A binder for this GyrI-like domain-containing protein from Burkholderiaceae faces a mixed surface. Aromatic rings and prolines offer greasy patches, but between them lie charged side chains and exposed backbone, which are costly to strip of water without supplying a partner.

The target: MPPAQYRKHGTHRHFQAQKSGGNPMTLREVTIRTVPAMTAVTVDHTGSYMQIGKAFDALFGWLASNDMLASVQHAVGIFYDDPGAVAEDSLRSKAGAVLAAPIGVTAPLSLTEIAGGQYAVLRHRGPYADMAAAYQWLYGEWLPQSGREAADAPVFEEYLNNPRNTAPSELLTDICLPLR

The starting design, a 73-residue minibinder and our first lead: MKKLSEYSLEELKAAFEEYIREYYEDMDEYFERLKKAKTEEELEKLADEFFGEELGPPMSFKQFLYLYFYDRQ

Computed backbone of the complex, before any changes:
């Protein structure tokens, strides 16, 4: 466990992300978009969503070994189960990459279709660890007041940039909730 | 593109330290822990703990390294 002092003093961008306009509530906006069907190359993950990084390791290792990193348009996470309704050891998710052109893949990779249709898109700015509040707001506040219903299809996250060259406070993630 | 196994432990540490120095301050105690890692497994465990606490999933040390080194070729 990292010492508490460096979490508070060593994250210059972290302190900036915790101060939003003098109001403790984060302002959020949802855009409803029609998204075309997409094919992702994926690695399956079963278990805690907090451990999906292992599936991303396998995915990116395969892509690197096959010289396909240049083809990656976006990394995506696909989440099939509600953590409040499904036992943690049974949660299903996939680590994925949407590529510039379709390719054939071999185990442990698969091809996964992300369904086309309407999505509520909530753009989250900041560390991924802070997305729990975004999800709680999306499901607890936005969705009930939207007049819409969630479709019976997985939520996916589209990662628009990456920490290798982006400050934690400037990370961007689209949370994409499928709508009926 | 080089496989991650073809980088020395020192090269992997340097990549991670560059990231930390760019975005974090007052990390001397953590850097001392990094010096003590003698294997890639020990380094990965330490770095994944950091990413889990500061960034959260889906980020992992190997994913970071693949993209970091890809950008620098």
């Amino acid at each position: 466990m990292p010492p508490a002092q460096y979490r508070k003093h060593g994250t210059h961008r972290h302190f900036q992300a915790q101060k939003s306009g003098g109001n403790p509530m984060t302002l959020r906006e949802v855009t409803i978009r029609t998204v075309p069907a997409m094919t992702a190359v994926t690695v399956d993950h079963t278990g805690s969503y907090m451990q999906i990084g292992k599936a991303f390791d396998a995915l990116f290792g395969w892509l690197a070994s096959n010289d396909m990193l240049a083809s990656v348009q976006h990394a995506v996470g696909i989440f099939y189960d509600d953590p409040g309704a499904v036992a943690e050891d049974s949660l299903r998710s996939k680590a994925g990459a949407v590529l510039a052109a379709p390719i054939g893949v071999t185990a442990p990779l698969s091809l996964t279709e992300i369904a086309g249709g309407q999505y509520a898109v909530l753009r989250h700015r900041g560390p991924y660890a802070d997305m729990a509040a975004a999800y709680q707001w999306l499901y607890g506040e936005w969705l009930p007041q939207s007049g819409r219903e969630a479709a019976d299809a997985p939520v996916f996250e589209e990662y628009l940039n990456n920490p290798r060259n982006t400050a934690p406070s400037e990370l961007l993630t689209d949370i994409c909730l499928p709508l009926r | 593109m080089k496989k991650l196994s073809e980088y020395s432990l020192e090269e992997l540490k340097a990549a991670f330290e560059e990231y930390i120095r760019e975005y974090y301050e007052d990390m001397d105690e953590y850097f001392e822990r990094l010096k003590k890692a003698k294997t890639e497994e020990e380094l990965e465990k330490l770095a994944d703990e950091f990413f889990g606490e500061e960034l959260g999933p889906p980020m992992s040390f190997k994913q970071f390294l693949y993209l970091y080194f890809y950008d620098r070729q």

Every structure and outcome here comes from computational prediction, and none from the bench.

## Positions 23, 26 and 50

The first mutant combines p.Tyr23Asp, p.Asp26Ala and p.Phe50Met. Binder Tyr23 rests on target Thr166, Ala167 and Pro168; the other two make no lasting contact. In predicted binding, the mutant falls far short of the current lead. No reliable pose emerges. A short, charged aspartate may cover that loop poorly, but the swaps cannot be judged separately.

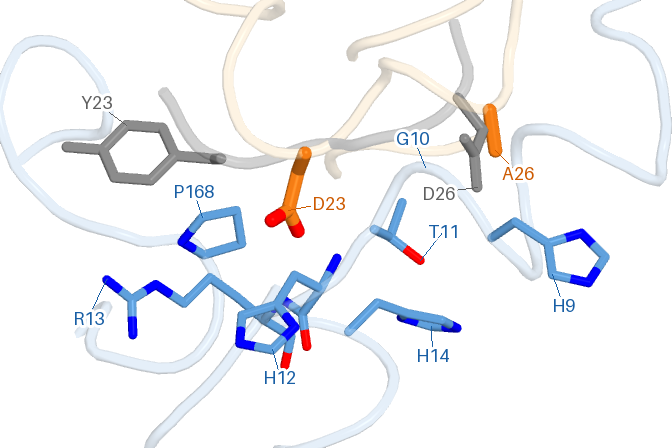
The p.Tyr23Asp and p.Asp26Ala swaps, overlaid on the earlier pose near target His12, Arg13 and Pro168, with old side chains gray, new ones orange and target residues blue. These views use one predicted model apiece and draw its polar contacts as dashes; only those that persist from model to model count as bonds in the text.

## Position 58

The swap p.Pro58Asn replaces a binder loop proline lying against target Phe56, Tyr128 and Tyr159. This mutant is expected to bind less tightly than the current lead. Asparagine hydrogen-bonds to target Glu157 and Tyr159 but loses Phe56. In this setting, the new bonds may not repay the lost packing.

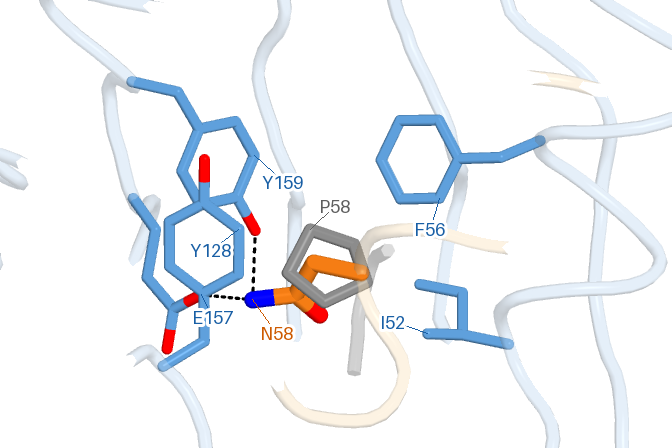
The p.Pro58Asn swap among target Phe56, Tyr128, Glu157 and Tyr159.

## Positions 24, 49 and 66

Next come p.Tyr24Trp, p.Glu49Asp and p.Tyr66Gln. Binder Tyr24 meets target Pro168, Glu49 has no regular partner, and Tyr66 covers target Phe60, Gly61 and Ala64. Together the swaps make for a worse predicted binder. Tryptophan keeps the proline contact, whereas glutamine only grazes the target helix. A broad ring probably suits the flat patch left by glycine and alanine.

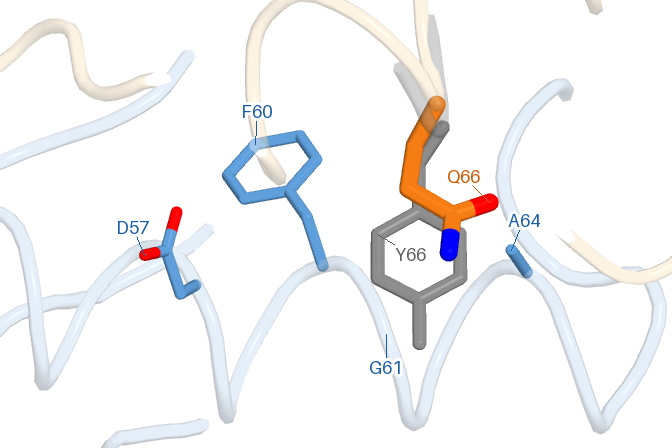
The p.Tyr66Gln swap beside target Phe60, Gly61 and Ala64.

## Positions 44, 50, 58 and 63

This mutant carries p.Glu44Asp, p.Phe50Ala, p.Pro58Met and p.Gln63Gly. Binder Glu44 sits near the like-charged target Asp57, Phe50 lacks a steady partner, Pro58 meets the target's aromatic cluster, and Gln63 touches target Phe60. The computed verdict: probably far looser than the current lead. Its placement is uncertain. Glycine removes a contacting side chain and may weaken the helix, one of several possible causes.

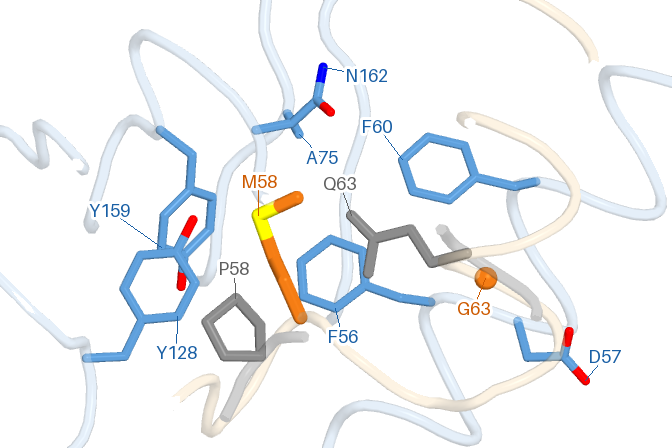
The p.Pro58Met and p.Gln63Gly swaps near target Phe56, Phe60 and Tyr128.

## Positions 1, 44 and 50

Here the swaps are p.Met1Ser, p.Glu44Ala and p.Phe50Leu. Binder Met1 brushes target Ala64, Asp67 and Leu69, while Glu44 and Phe50 sit as before. Following these swaps, the target is predicted to be bound far worse, with no dependable pose. The contacts do not explain this, since little is removed and a possible repulsion disappears.

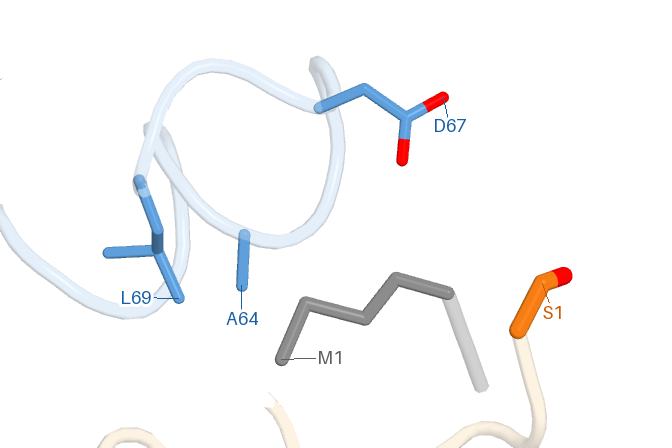
The p.Met1Ser swap near target Ala64, Asp67 and Leu69.

## Positions 57, 63, 70 and 71

Now consider p.Pro57Val, p.Gln63Ser, p.Tyr70Phe and p.Asp71Gln. Binder Pro57 touches target Met50, Gln63 meets target Phe60, Tyr70 lies on target Leu69 and Ala70, and Asp71 forms a salt bridge with target Arg164. The mutant's modelled binding badly underperforms the current lead, and no convincing complex forms. Losing the charge pair could matter, as could freeing the loop or shortening residue 63.

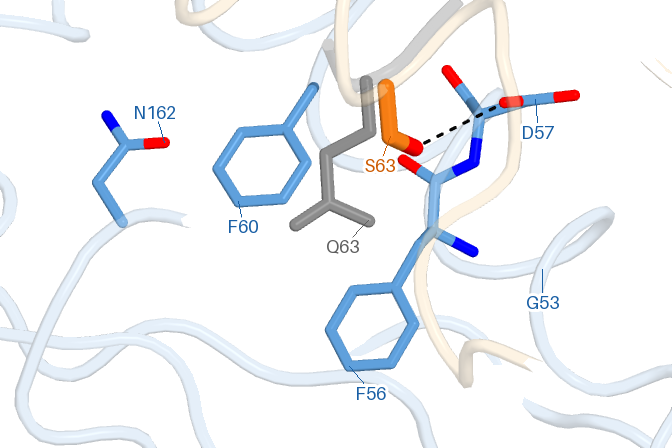
The p.Gln63Ser swap near target Phe56, Asp57 and Phe60.

## Positions 25, 53, 56 and 58

This set is p.Glu25His, p.Glu53Trp, p.Gly56Tyr and p.Pro58Tyr. Neither binder glutamate has a stable contact, Gly56 skims target Tyr128 and Ala129, and Pro58 sits against the target's aromatics. By prediction, the mutant should bind much less tightly than the current lead. It finds no trustworthy pose. Large rings may crowd a turn that glycine and proline help shape.

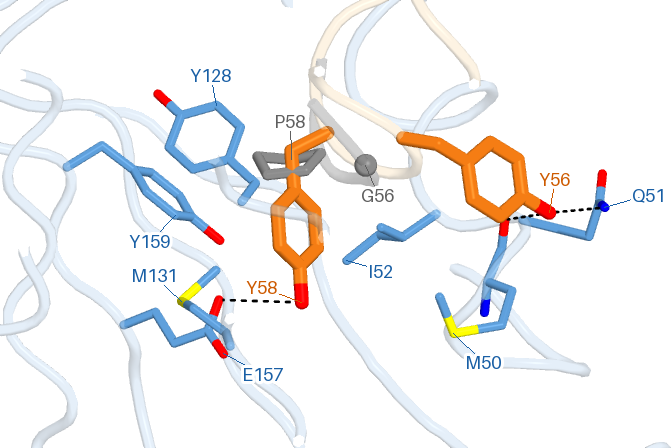
The p.Gly56Tyr and p.Pro58Tyr swaps near target Met50, Tyr128 and Tyr159.

## Positions 27, 30 and 67

The next mutant joins p.Met27Phe, p.Tyr30Trp and p.Leu67Ala. Of these binder residues, only Leu67 consistently touches the target, at Phe60, Asn162 and Arg164. The combination makes for a far worse predicted binder, with no well-defined placement. Alanine may leave a gap, though the enlarged aromatics could also disturb the binder's fold.

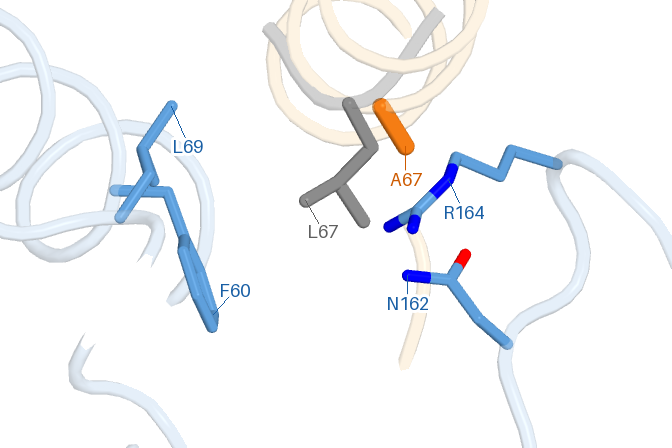
The p.Leu67Ala swap beside target Phe60, Asn162 and Arg164.

## Position 55

The swap p.Leu55Val shortens a binder residue that touches target Pro163 and Pro168 and forms backbone hydrogen bonds with target Tyr128 and Ala129. The computed verdict: probably tighter than the current lead. Valine keeps those bonds and Pro163, trading Pro168 for packing against Tyr128. Its compact branch may fit better beside that ring. This mutant becomes the lead.

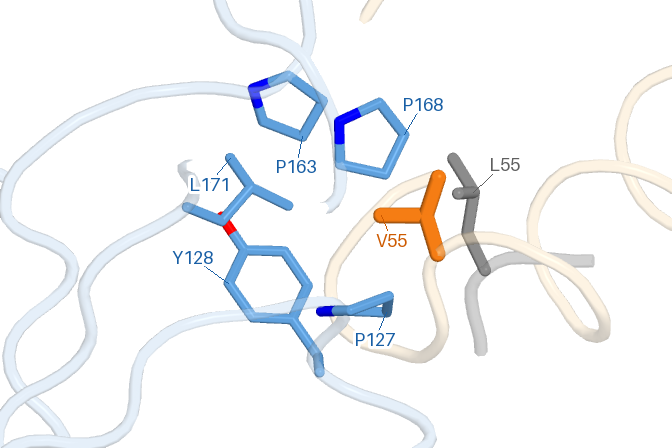
The p.Leu55Val swap among target Tyr128, Pro163 and Pro168.

## Positions 24, 52 and 53

Here we have p.Tyr24Lys, p.Gly52Ala and p.Glu53Pro. Binder Tyr24 rests on target Pro168, Gly52 grazes target Ala129, and Glu53 now touches target Arg13. After these swaps, the target is expected to be bound far worse than by the current lead. The pose is unresolved. Proline may disrupt the helix leading to Val55, and lysine gives up a ring-on-ring contact.

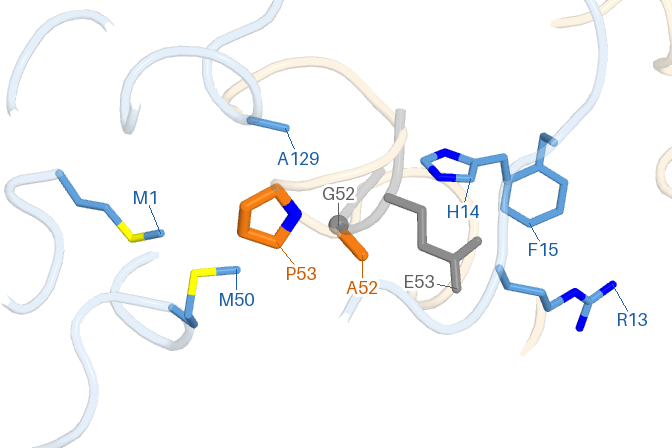
The p.Gly52Ala and p.Glu53Pro swaps, overlaid on the earlier pose near target Arg13, Met50 and Ala129.

## Positions 23, 52 and 71

This mutant brings p.Tyr23Met, p.Gly52Met and p.Asp71Glu. Binder Tyr23 now lies along target Asn165 to Ala167 and hydrogen-bonds to the backbone there and at target Lys19. Gly52 skims target Ala129, and Asp71 pairs with target Arg164. In predicted binding, the mutant outperforms the current lead.

Binder Met23 rests on target Asn165 and Thr166, Met52 brushes target Met50, and Glu71 keeps the salt bridge. Binder Tyr19 gains a hydrogen bond to the target Pro163 backbone, and Tyr70 one to target Asp67. Flexible side chains may let the interface settle, though no single swap can take credit. All three carry forward.

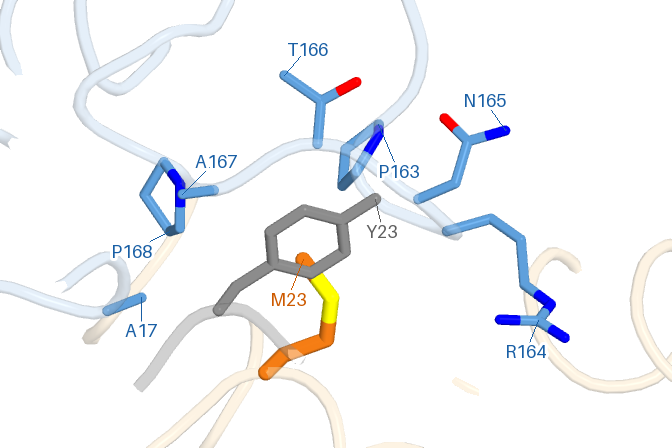
The p.Tyr23Met swap beside target Asn165, Thr166 and Ala167.

## Positions 21, 39, 58 and 59

Next are p.Arg21Tyr, p.Thr39Ser, p.Pro58Asn and p.Met59Phe. Binder Arg21 and Thr39 lack steady contacts, Pro58 meets the target's aromatic cluster, and Met59 touches target Pro163. The mutant is predicted to bind more tightly than the current lead.

Binder Phe59 spans target Pro163 and Arg164, and Pro57 gains a backbone hydrogen bond with target Gly53. Asn58 hydrogen-bonds to target Tyr159 and, this time, keeps the Phe56 packing. Its value may depend on its neighbors, or the other swaps may offset its cost. All four are kept.

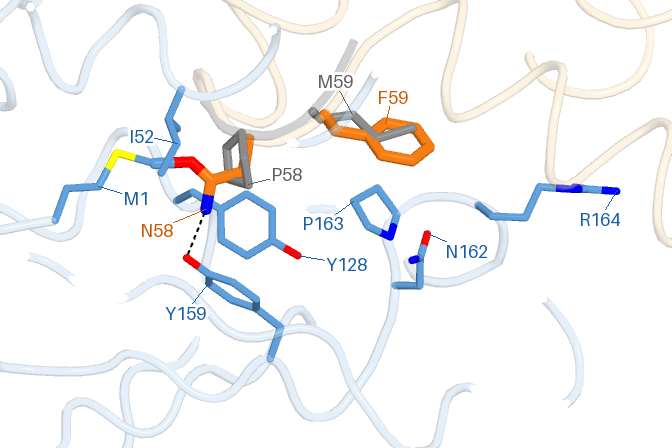
The p.Pro58Asn and p.Met59Phe swaps near target Tyr128, Tyr159, Pro163 and Arg164.

## Position 52

The swap p.Met52Thr alters a binder residue that only brushes target Met50. It makes for an essentially unchanged binder in the prediction. Threonine grazes target Ala129 instead, suggesting that neither side chain contributes much. The lead keeps methionine.

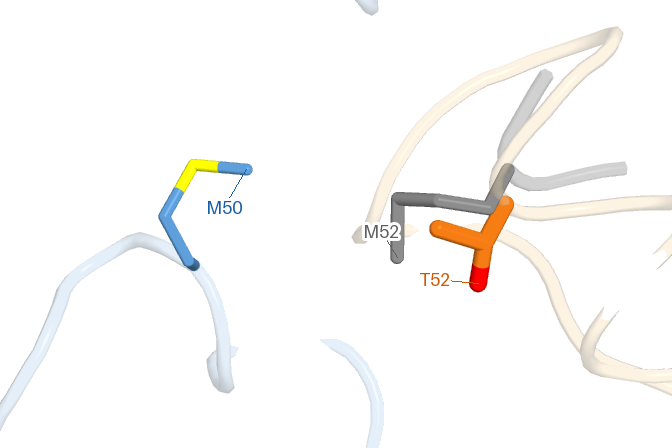
The p.Met52Thr swap near target Met50.

## Position 50

Now p.Phe50Leu appears alone, at a binder position with no lasting target contact. The computed verdict: probably indistinguishable from the current lead. Leucine finds no steady partner either. This hints that the earlier mutant containing it suffered from its other swaps, although the background differs. Phenylalanine stays.

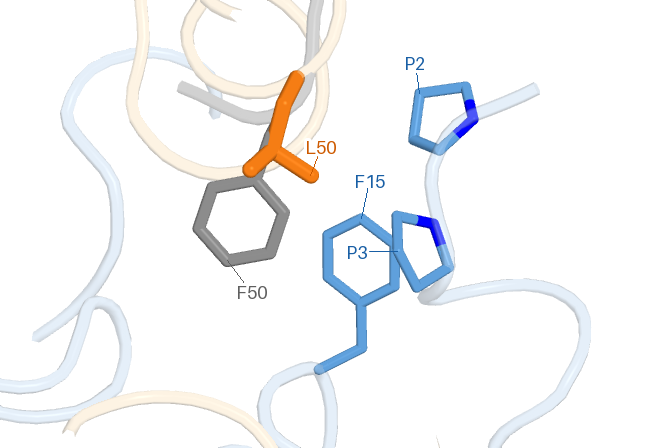
The p.Phe50Leu swap near target Pro2, Pro3 and Phe15.

## Positions 19, 53 and 57

This mutant combines p.Tyr19Met, p.Glu53His and p.Pro57Val. Binder Tyr19 hydrogen-bonds to the target Pro163 backbone and leans on target Arg164, while Glu53 has no regular partner. Pro57 touches target Met1 and Met50 and shares a backbone hydrogen bond with target Gly53. With these swaps, the target is expected to be bound worse than by the current lead.

The pose shifts: binder Met19 loses contact, Val57 retains only target Met50, and Phe59 leaves target Arg164. The missing hydroxyl and a looser loop are both plausible causes.

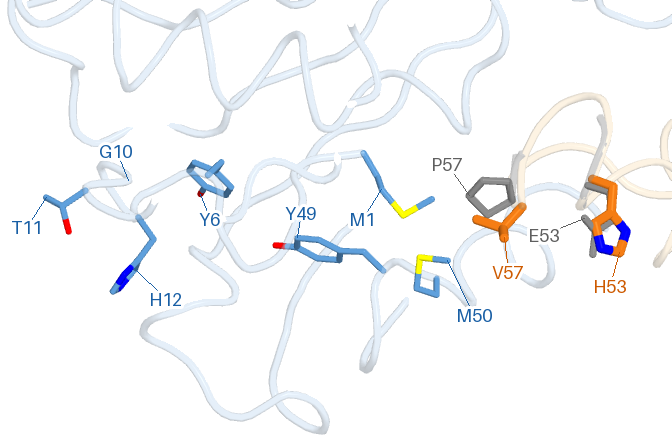
The p.Pro57Val and p.Glu53His swaps near target Met1, Tyr49 and Met50.

## What the target wants

The best design carries p.Arg21Tyr, p.Tyr23Met, p.Thr39Ser, p.Gly52Met, p.Leu55Val, p.Pro58Asn, p.Met59Phe and p.Asp71Glu. It is predicted to bind far better than the start, with a confidently modelled interface.

Its sequence: MKKLSEYSLEELKAAFEEYIYEMYEDMDEYFERLKKAKSEEELEKLADEFFMEEVGPNFSFKQFLYLYFYERQ

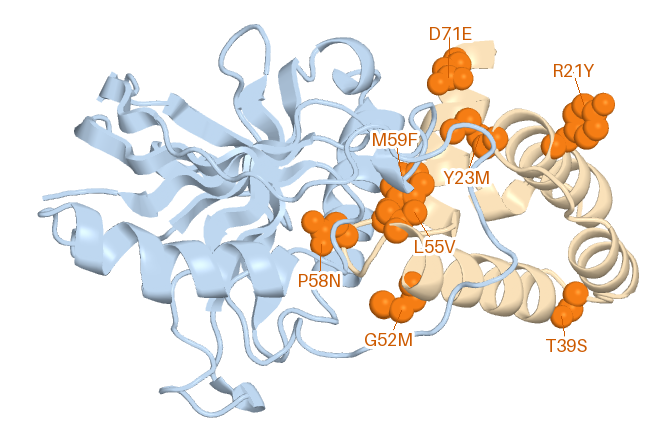
The final complex, with the target pale blue, the binder pale orange and side chains that differ from the start as orange spheres.

The predictions favor a compact binder loop against the target's aromatics: valine at 55, the only gain traced to one swap, then glycine and proline at 56 and 57. Asparagine at 58 is favored only in company, here with phenylalanine at 59.

Along the target's Phe60 helix, they favor binder Gln63, a broad ring at 66, leucine at 67 and tyrosine at 70. Around the target's Arg164 loop, they favor binder Tyr19 for its hydroxyl, an uncharged packing residue at 23, a ring at 24 and an acid at 71. Binder positions 50 and 52 tolerate at least some change.

Most warnings rest on combined swaps and are tentative. The predictions disfavor bulky rings at binder positions 56 and 58, proline at 53, charge at 23 or 24, trimming 63, 66 or 67, and giving up the salt bridge to target Arg164.